Mutations in an antibody Fv against TolA

The target was TolA, a protein that helps maintain the cell envelope in Gammaproteobacteria. The site lay where beta strands meet a helix, and it combined a small hydrophobic patch with exposed backbone and several acidic side chains.

Target sequence: MEAERAAEQAGQRRPESVSSSASGADINNYVNTIRATIQRRLDASKYAGQRCSLTLHLSRDGTVQAVDHLTGDDNLCNDALAAIYEIDKFPSPPSDGVYAVFKDATLSLRL

Starting Fv: VH: EVQLVQSGAEVKKPGSSVKVSCKASGYTSTYAYMHWVRQAPGQGLEWIGEINIEYGSTKYNQKFKDRATLTVDKSTSTAYMELSSLRSEDTAVYYCARAEGPKNRGPFEVWGQGTLVTVSS VL: DIQMTQSPSSVSASVGDRVTITCKASQSVRSFLAWYQQKPGKSPKLLIYKAGTLGSGVPSRFSDSGSGTDFTLTISSLQPEDFATYFCQQSYYLQYTFGGGTKVEIK

Backbone model:
Amino acid sequence: MEAERAAEQAGQRRPESVSSSASGADINNYVNTIRATIQRRLDASKYAGQRCSLTLHLSRDGTVQAVDHLTGDDNLCNDALAAIYEIDKFPSPPSDGVYAVFKDATLSLRL
Amino acid sequence: EVQLVQSGAEVKKPGSSVKVSCKASGYTSTYAYMHWVRQAPGQGLEWIGEINIEYGSTKYNQKFKDRATLTVDKSTSTAYMELSSLRSEDTAVYYCARAEGPKNRGPFEVWGQGTLVTVSS
Amino acid sequence: DIQMTQSPSSVSASVGDRVTITCKASQSVRSFLAWYQQKPGKSPKLLIYKAGTLGSGVPSRFSDSGSGTDFTLTISSLQPEDFATYFCQQSYYLQYTFGGGTKVEIK
């Protein structure tokens, strides 16, 4: 639900050669795609008011490599982690620039 | 092939600490996790915690949270488990174990040989 | 904390017998369930995970079934090397837990 922090962190960590204005919008769009993909597998009514922050590591083709730094409400975090591994492969990052910035980005989920 | 070789058996007095090492050899991925599991004599398996080898982030079984410390030394490919304030019920074989691949929800595909820690007065 | 209950705690069987071990989780662990074999003095060895994915070098006489809370490991025709203790393990909830074990012994 809330990708604001992750998108800003990813944008701040981007390679110097990537245009910040175009890359920022592209990064935000990709983070929203990832979050929506996870949220489709979650029952929002079960987690009212709960939050989970996590770091999602993807390969260039969108395959899950790791999920790390989970903090928040255990119920949501456990279900989000399970959902991520069941997905296994997300839509591919749309460019090398987005991938370079996003591969260490933190996602915040709040339902 | 990944192999995990652990430090040798230890005999400790109550109240002391033990630090068990687990050296990995072979090719390993950047995002691998090392897990620690113990087994008291004649008993089942108990998960202690995990550490991300690349980032050093940890998660612990709540039972051990205040006494266990997991660390890694990437330069030597060695993970460590330290358990403090030892009691006789901490007598067990301590295993390091590894899920292959990027997921921290994996089965433990590779196990160290185990380290017997005996706590007695 | 998710409790994993294995039954039976032990079974006496002969070579060639079909052996069935069950594992029940206190809450759904979906498909995140693994089975291990452990022989005396040795480390556990992965047998099966995620409903039917055999570990490296594991013979096809080992199979599993179930999802959610109820899981079964089956050895279709017991061999001399299968006398060991078997453990289930859930990895859905972060504080991973193991079943208490089932010792398979010679009758």

Residues are numbered sequentially along each chain, without an antibody numbering scheme. Binder residues are marked heavy or light, and all others belong to TolA. Nothing here was measured experimentally; both the structures and the effects on binding are computational predictions.

In the starting model, the first two heavy-chain loops covered the strands around H57 and Q65 through D68, and CDR-H3 reached across to Y85 and D88. The light chain followed the helix from N78 to E86. Each mutant was compared with the parent sequence, meaning the best design up to that point.

Mutant 1. The predicted interaction with TolA suffered in the heavy N52->D variant. In CDR-H2, the asparagine had rested against D68 and hydrogen bonded to it. Aspartate has nearly the same shape but replaces the amide donor with a negative charge, so repulsion from D68 was the likely cause. The mutant could not be placed reliably on the target, and the parent sequence was kept.

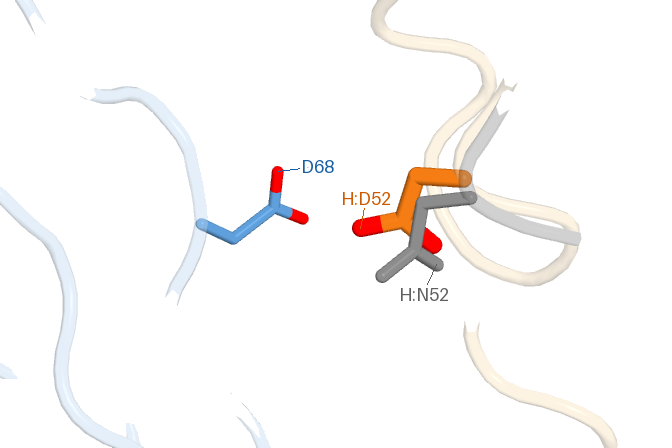
Heavy N52->D beside target D68, overlaid on the parent's pose, with the old side chain in gray, the new one in orange and the target in blue. Dashes in these pictures mark polar contacts in a single prediction; the text counts only contacts that most of the models share.

Mutant 2. When light R30->L was put into the binder, predicted affinity fell. This CDR-L1 arginine had lain against E86 and formed a salt bridge with it. Leucine offers an acidic surface neither charge nor hydrogen bonds, which probably explained the loss, although the model was too uncertain to show its contacts. The arginine stayed.

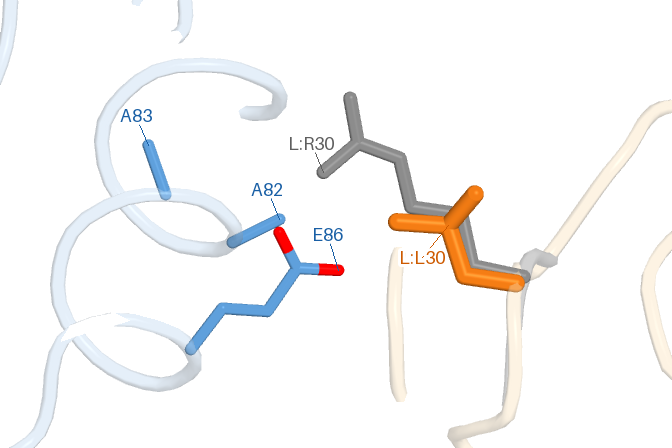
Light R30->L superimposed on the parent's pose, with target A82, A83 and E86.

Mutant 3. With heavy Y55->H and heavy S57->N introduced, the computed affinity fell. In the parent's CDR-H2, the tyrosine had contacted H57 and hydrogen bonded to D104, while the serine had bonded to D68. Histidine has less reach than tyrosine, and asparagine needs more room than serine. No dependable pose emerged, and either mutation could have been responsible. Neither was retained.

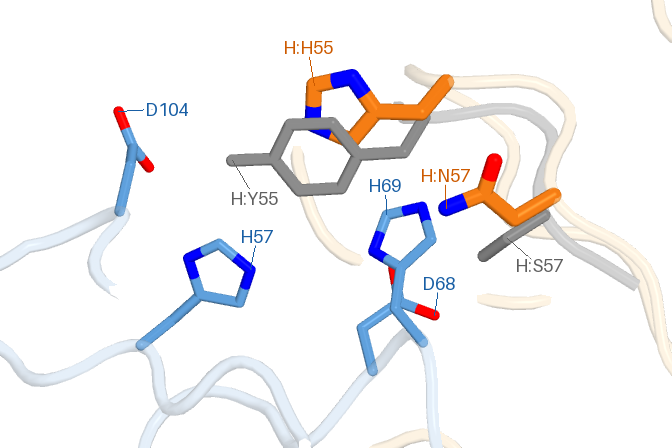
Heavy Y55->H and heavy S57->N overlaid on the parent's pose, with target H57, D68, H69 and D104.

Mutant 4. Relative to the parent sequence, light F32->V made the modelled interaction weaker. The CDR-L1 phenylalanine had covered A82 and E86 on the helix. A small residue such as A82 leaves space for a partner to fill, and the short, beta-branched valine may have been unable to reach into it. That remained an inference, since the mutant's placement was uncertain. The mutation was dropped.

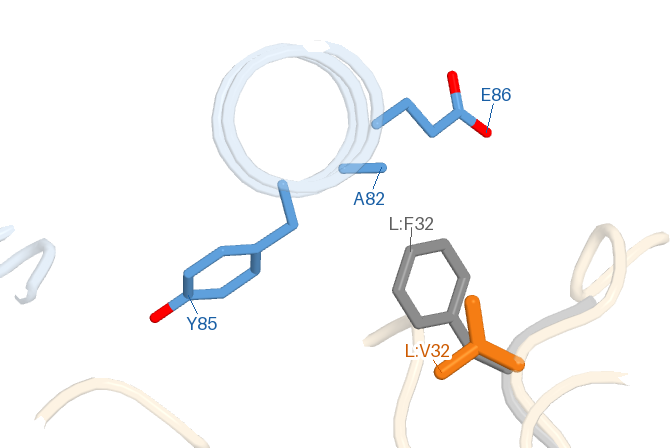
Light F32->V laid onto the parent's pose, with target A82, Y85 and E86.

Mutant 5. The predicted interaction was essentially unaffected in the light Y93->F variant. The CDR-L3 tyrosine had leaned on N78, whereas phenylalanine only grazed N78, D79 and A82. The Fv also shifted: among other changes, heavy Y33 gained a hydrogen bond to Y85 and heavy Y55 lost its bond to D104. The hydroxyl thus seemed dispensable, but removing it brought no advantage, and the parent sequence stood.

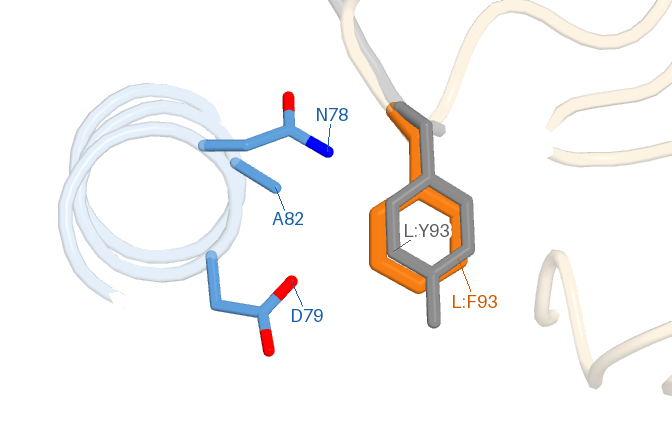
Light Y93->F with target N78, D79 and A82, the parent superimposed on the new pose.

Mutant 6. When heavy N52->S and light Y93->S went in together, predicted affinity rose. Both serines made less contact than the residues they replaced: heavy S52 gave up the hydrogen bond to D68, and light S93 only brushed N78. Nearby, however, light R30 gained a salt bridge to D79 and contact with A82, and light Y92 settled against N78. Heavy Y55 lost its bond to D104. Smaller side chains may have let their neighbours seat better on the target, but the two effects could not be separated. This double mutant became the parent sequence.

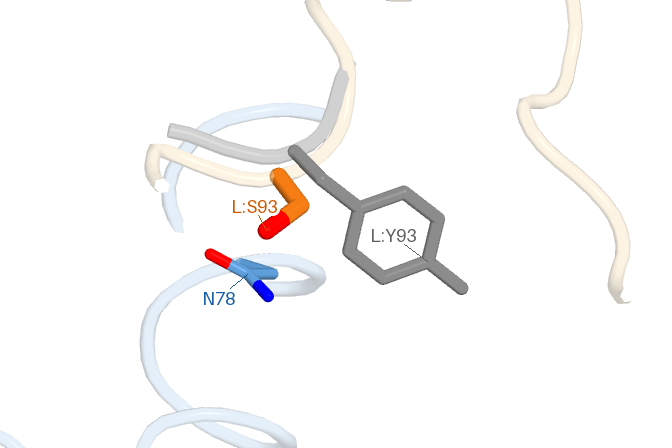
Light Y93->S beside target N78.

Mutant 7. With light F32->L introduced, the expected affinity held about steady. In this parent the phenylalanine touched A82 and Y85, and leucine kept only A82. Light S31 gained a hydrogen bond to E86 and heavy N104 met A66, while heavy Y55 left H57 and light R30 left A82. An aromatic ring was apparently unnecessary if the side chain could still cover A82, and leucine extends one carbon further than valine. The parent sequence kept its phenylalanine.

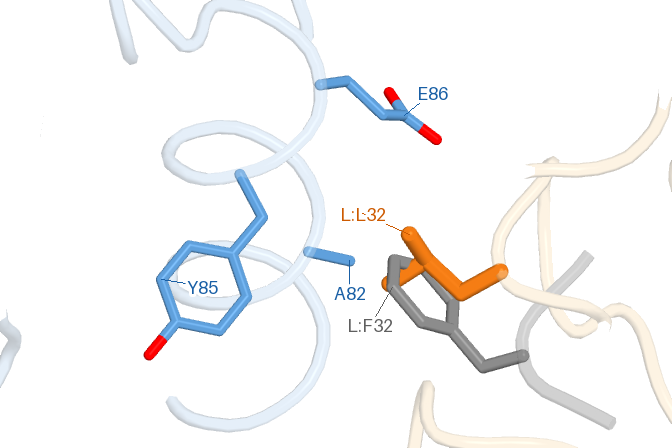
Light F32->L with target A82, Y85 and E86.

Mutant 8. Compared with the parent sequence, light L94->H weakened the predicted interaction. This CDR-L3 leucine had made a hydrophobic contact with L81 while its backbone hydrogen bonded to N78. Histidine made only glancing contacts with L70, N78 and L81. A flat, polar ring was presumably a poor substitute in a leucine-to-leucine contact, and the mutation was not kept.

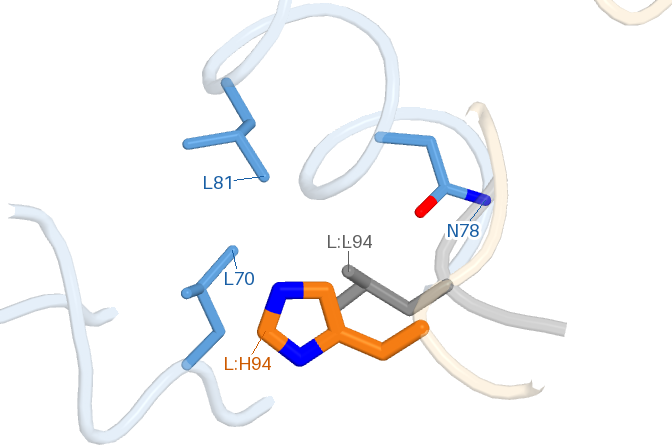
Light L94->H with target L70, N78 and L81.

Mutant 9. The modelled interaction benefited from heavy P102->V. The CDR-H3 proline had scarcely reached Q65 in the parent, but valine packed against it and formed a hydrogen bond between the two backbones. Proline lacks an amide hydrogen and restricts the main chain, so replacing it plausibly helped the loop fit against the strand. The backbone of heavy G101 also gained a bond to Y85, though heavy K103 lost its salt bridge to D88. The valine was carried forward.

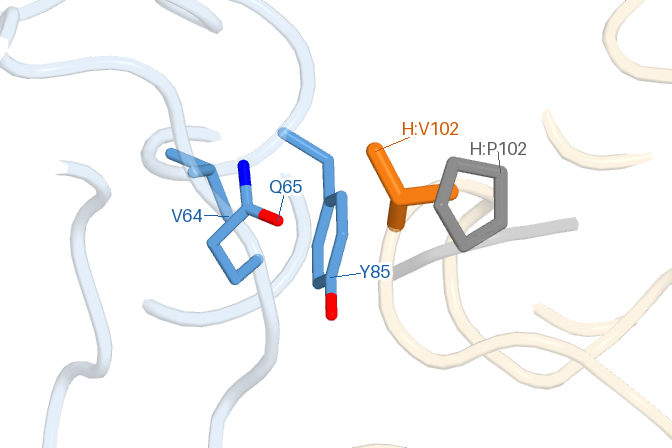
Heavy P102->V with target V64, Q65 and Y85.

Mutant 10. Putting heavy S57->A into the binder lowered its predicted affinity. The serine had only skimmed H69 in this parent, and alanine sat against D68. Around it, heavy Y33 lost its hydrogen bond to D68, heavy Y55 lost contact with the same residue, and heavy K59 lost its bond to the L70 backbone. The serine's own contacts did not explain the result, but its hydroxyl may have supported this polar network. Serine was retained.

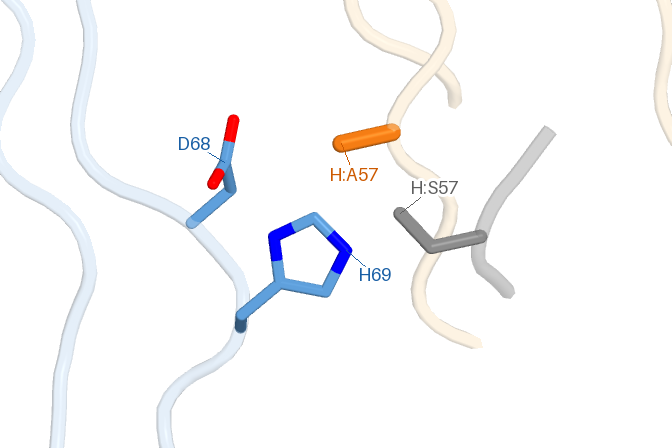
Heavy S57->A with target D68 and H69.

Mutant 11. With light F32->P introduced, computed affinity fell. The ring's contacts with A82 and Y85 disappeared, and proline found no lasting partner. Light R30 picked up A83 and the R41 backbone, and heavy K103 regained its salt bridge to D88, but the hydrogen bonds made by heavy K59, G101 and V102 were lost. Proline probably both uncovered the helix and altered CDR-L1 enough to change how the Fv sat. The parent sequence was unchanged.

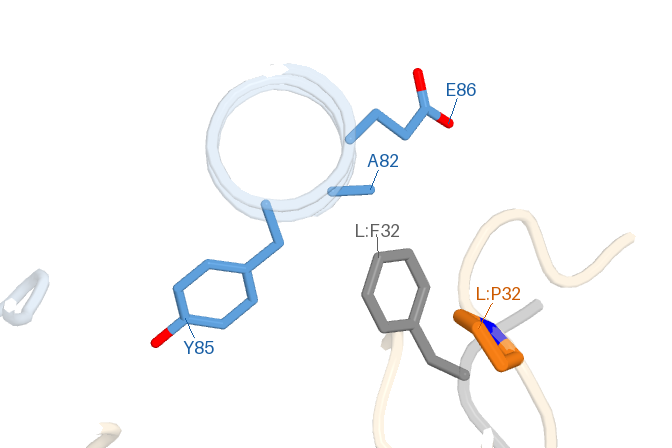
Light F32->P with target A82, Y85 and E86.

Mutant 12. Relative to the parent sequence, heavy Y31->L with heavy V102->H made the predicted interaction weaker. The CDR-H1 tyrosine had spanned H57, Q65 and A66, whereas leucine reached only Q65. Histidine preserved the backbone bond to Q65 but lacked the valine's packing. Heavy S57 gained a bond to D68, while heavy Y55 came away from D68 and H69, and heavy K59 from L70. Thinner coverage of the strands was a plausible cause, though neither mutation could be blamed alone. Both were discarded.

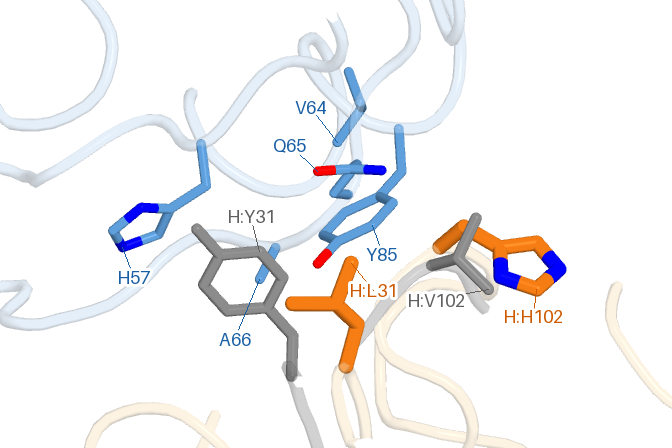
Heavy V102->H and heavy Y31->L with target H57, V64, Q65, A66 and Y85.

Mutant 13. The predicted interaction suffered severely in the heavy S52->D variant. Serine had made only marginal contact with D68, and aspartate put a second negative charge close to it. Heavy Y55 lost its contacts with D68 and H69, and heavy K59 its bond to L70, as if CDR-H2 had been pushed away. Together with the first mutant, this pointed to charge repulsion in two different backgrounds. The serine stayed.

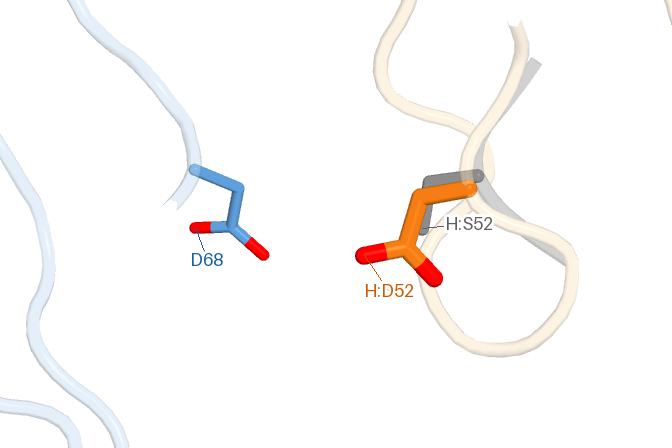
Heavy S52->D beside target D68.

Mutant 14. When heavy Y31->E and light F32->I were put into the binder, predicted affinity fell sharply. The pair removed one ring from H57, Q65 and A66 and another from A82 and Y85, and no trustworthy pose resulted. Glutamate brought negative charge toward an already acidic site, and isoleucine shared the beta branching of the valine tried earlier. Either or both could have contributed, and neither was carried forward.

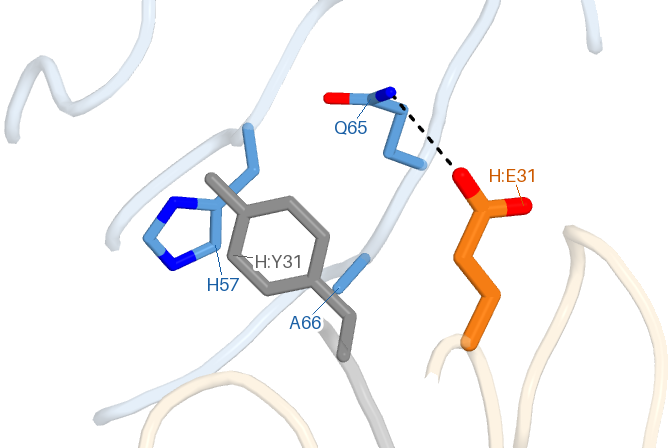
Heavy Y31->E overlaid on the parent's pose, with target H57, Q65 and A66.

Mutant 15. With heavy Y31->R and heavy Y33->G introduced, the modelled affinity dropped steeply. Arginine kept contact with Q65 and exchanged H57 and A66 for a hydrogen bond to the V64 backbone and a salt bridge to D88. Glycine replaced none of the packing or hydrogen bonding that heavy Y33 had supplied at D68, and the CDR-H2 contacts rearranged. Losing that tyrosine may have outweighed the new polar contacts, but neither mutation was tested alone. The parent sequence was kept.

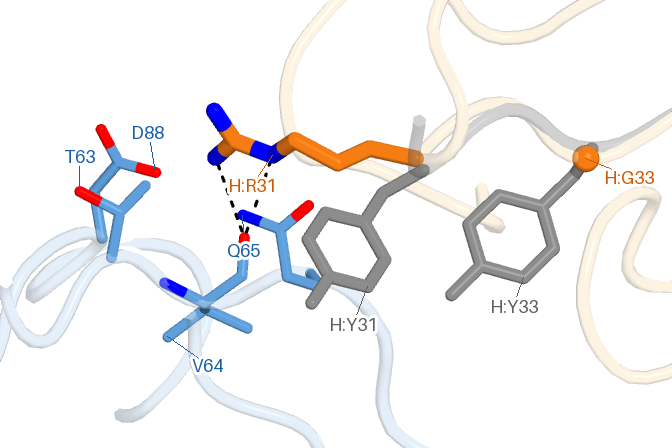
Heavy Y31->R and heavy Y33->G with target T63, V64, Q65 and D88, the parent superimposed on the new pose.

Mutant 16. Against the parent sequence, heavy P107->I made the predicted interaction stronger. Neither residue at this CDR-H3 position made sustained contact with TolA, so direct contacts did not account for the gain. Heavy Y31 and heavy Y55 both acquired hydrogen bonds to Q65; the former gave up H57 and A66, and the latter moved from D68 to A66. Replacing the proline may have changed how CDR-H3 supported the neighbouring loops. The isoleucine was kept.

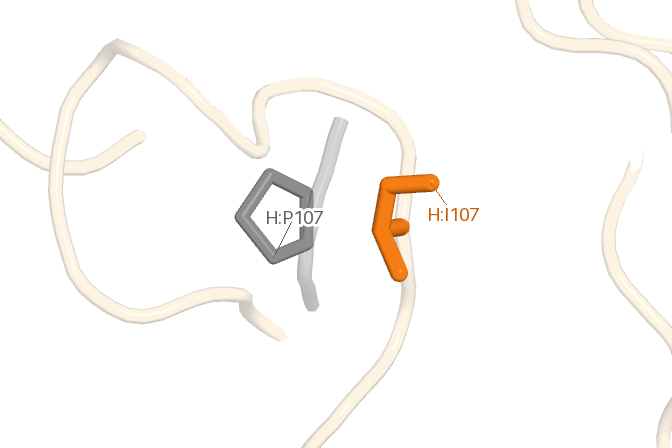
Heavy P107->I, with no target residue near enough to be drawn.

The best design overall was mutant 16, which carried heavy N52->S, heavy P102->V, heavy P107->I and light Y93->S. It was predicted to bind far better than the starting Fv, and its interface was modelled with confidence.

Final Fv: VH: EVQLVQSGAEVKKPGSSVKVSCKASGYTSTYAYMHWVRQAPGQGLEWIGEISIEYGSTKYNQKFKDRATLTVDKSTSTAYMELSSLRSEDTAVYYCARAEGVKNRGIFEVWGQGTLVTVSS VL: DIQMTQSPSSVSASVGDRVTITCKASQSVRSFLAWYQQKPGKSPKLLIYKAGTLGSGVPSRFSDSGSGTDFTLTISSLQPEDFATYFCQQSYSLQYTFGGGTKVEIK

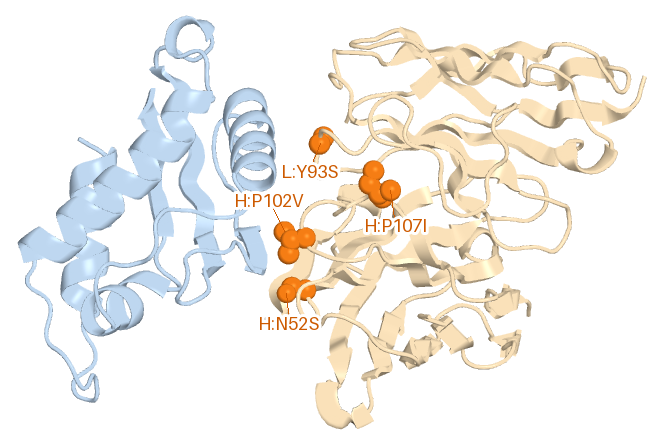
The whole final complex, with TolA in pale blue, the binder in pale orange and the side chains that differ from the start as orange spheres.

On the strand side of TolA, the predictions favored tyrosines and hydrogen-bond donors. In the final model, heavy Y31 and heavy Y55 bonded to Q65, with the latter also covering H57 and A66. Heavy Y33 and heavy R105 each engaged both the V67 backbone and D68, and heavy S57 added a hydroxyl at D68. In CDR-H3, heavy V102 and heavy R105 lay against Y85, and valine and isoleucine were preferred to proline at heavy 102 and 107 respectively. Heavy R105 was never varied, so its importance rested on modelled contacts alone.

Along the helix, the predictions favored a positive charge at light 30, within reach of D79 or E86, phenylalanine or leucine at light 32 over A82, and leucine at light 94 against L81. Light Y92, also never varied, held N78 and D79. Serines at heavy 52 and light 93 were favored as a pair, despite contributing little contact themselves. The clearest thing to avoid was an acid at heavy 52, facing D68. The predictions also argued against valine or proline at light 32, histidine at light 94, removing the heavy 57 hydroxyl, and the paired mutations that stripped tyrosines from the heavy-chain loops.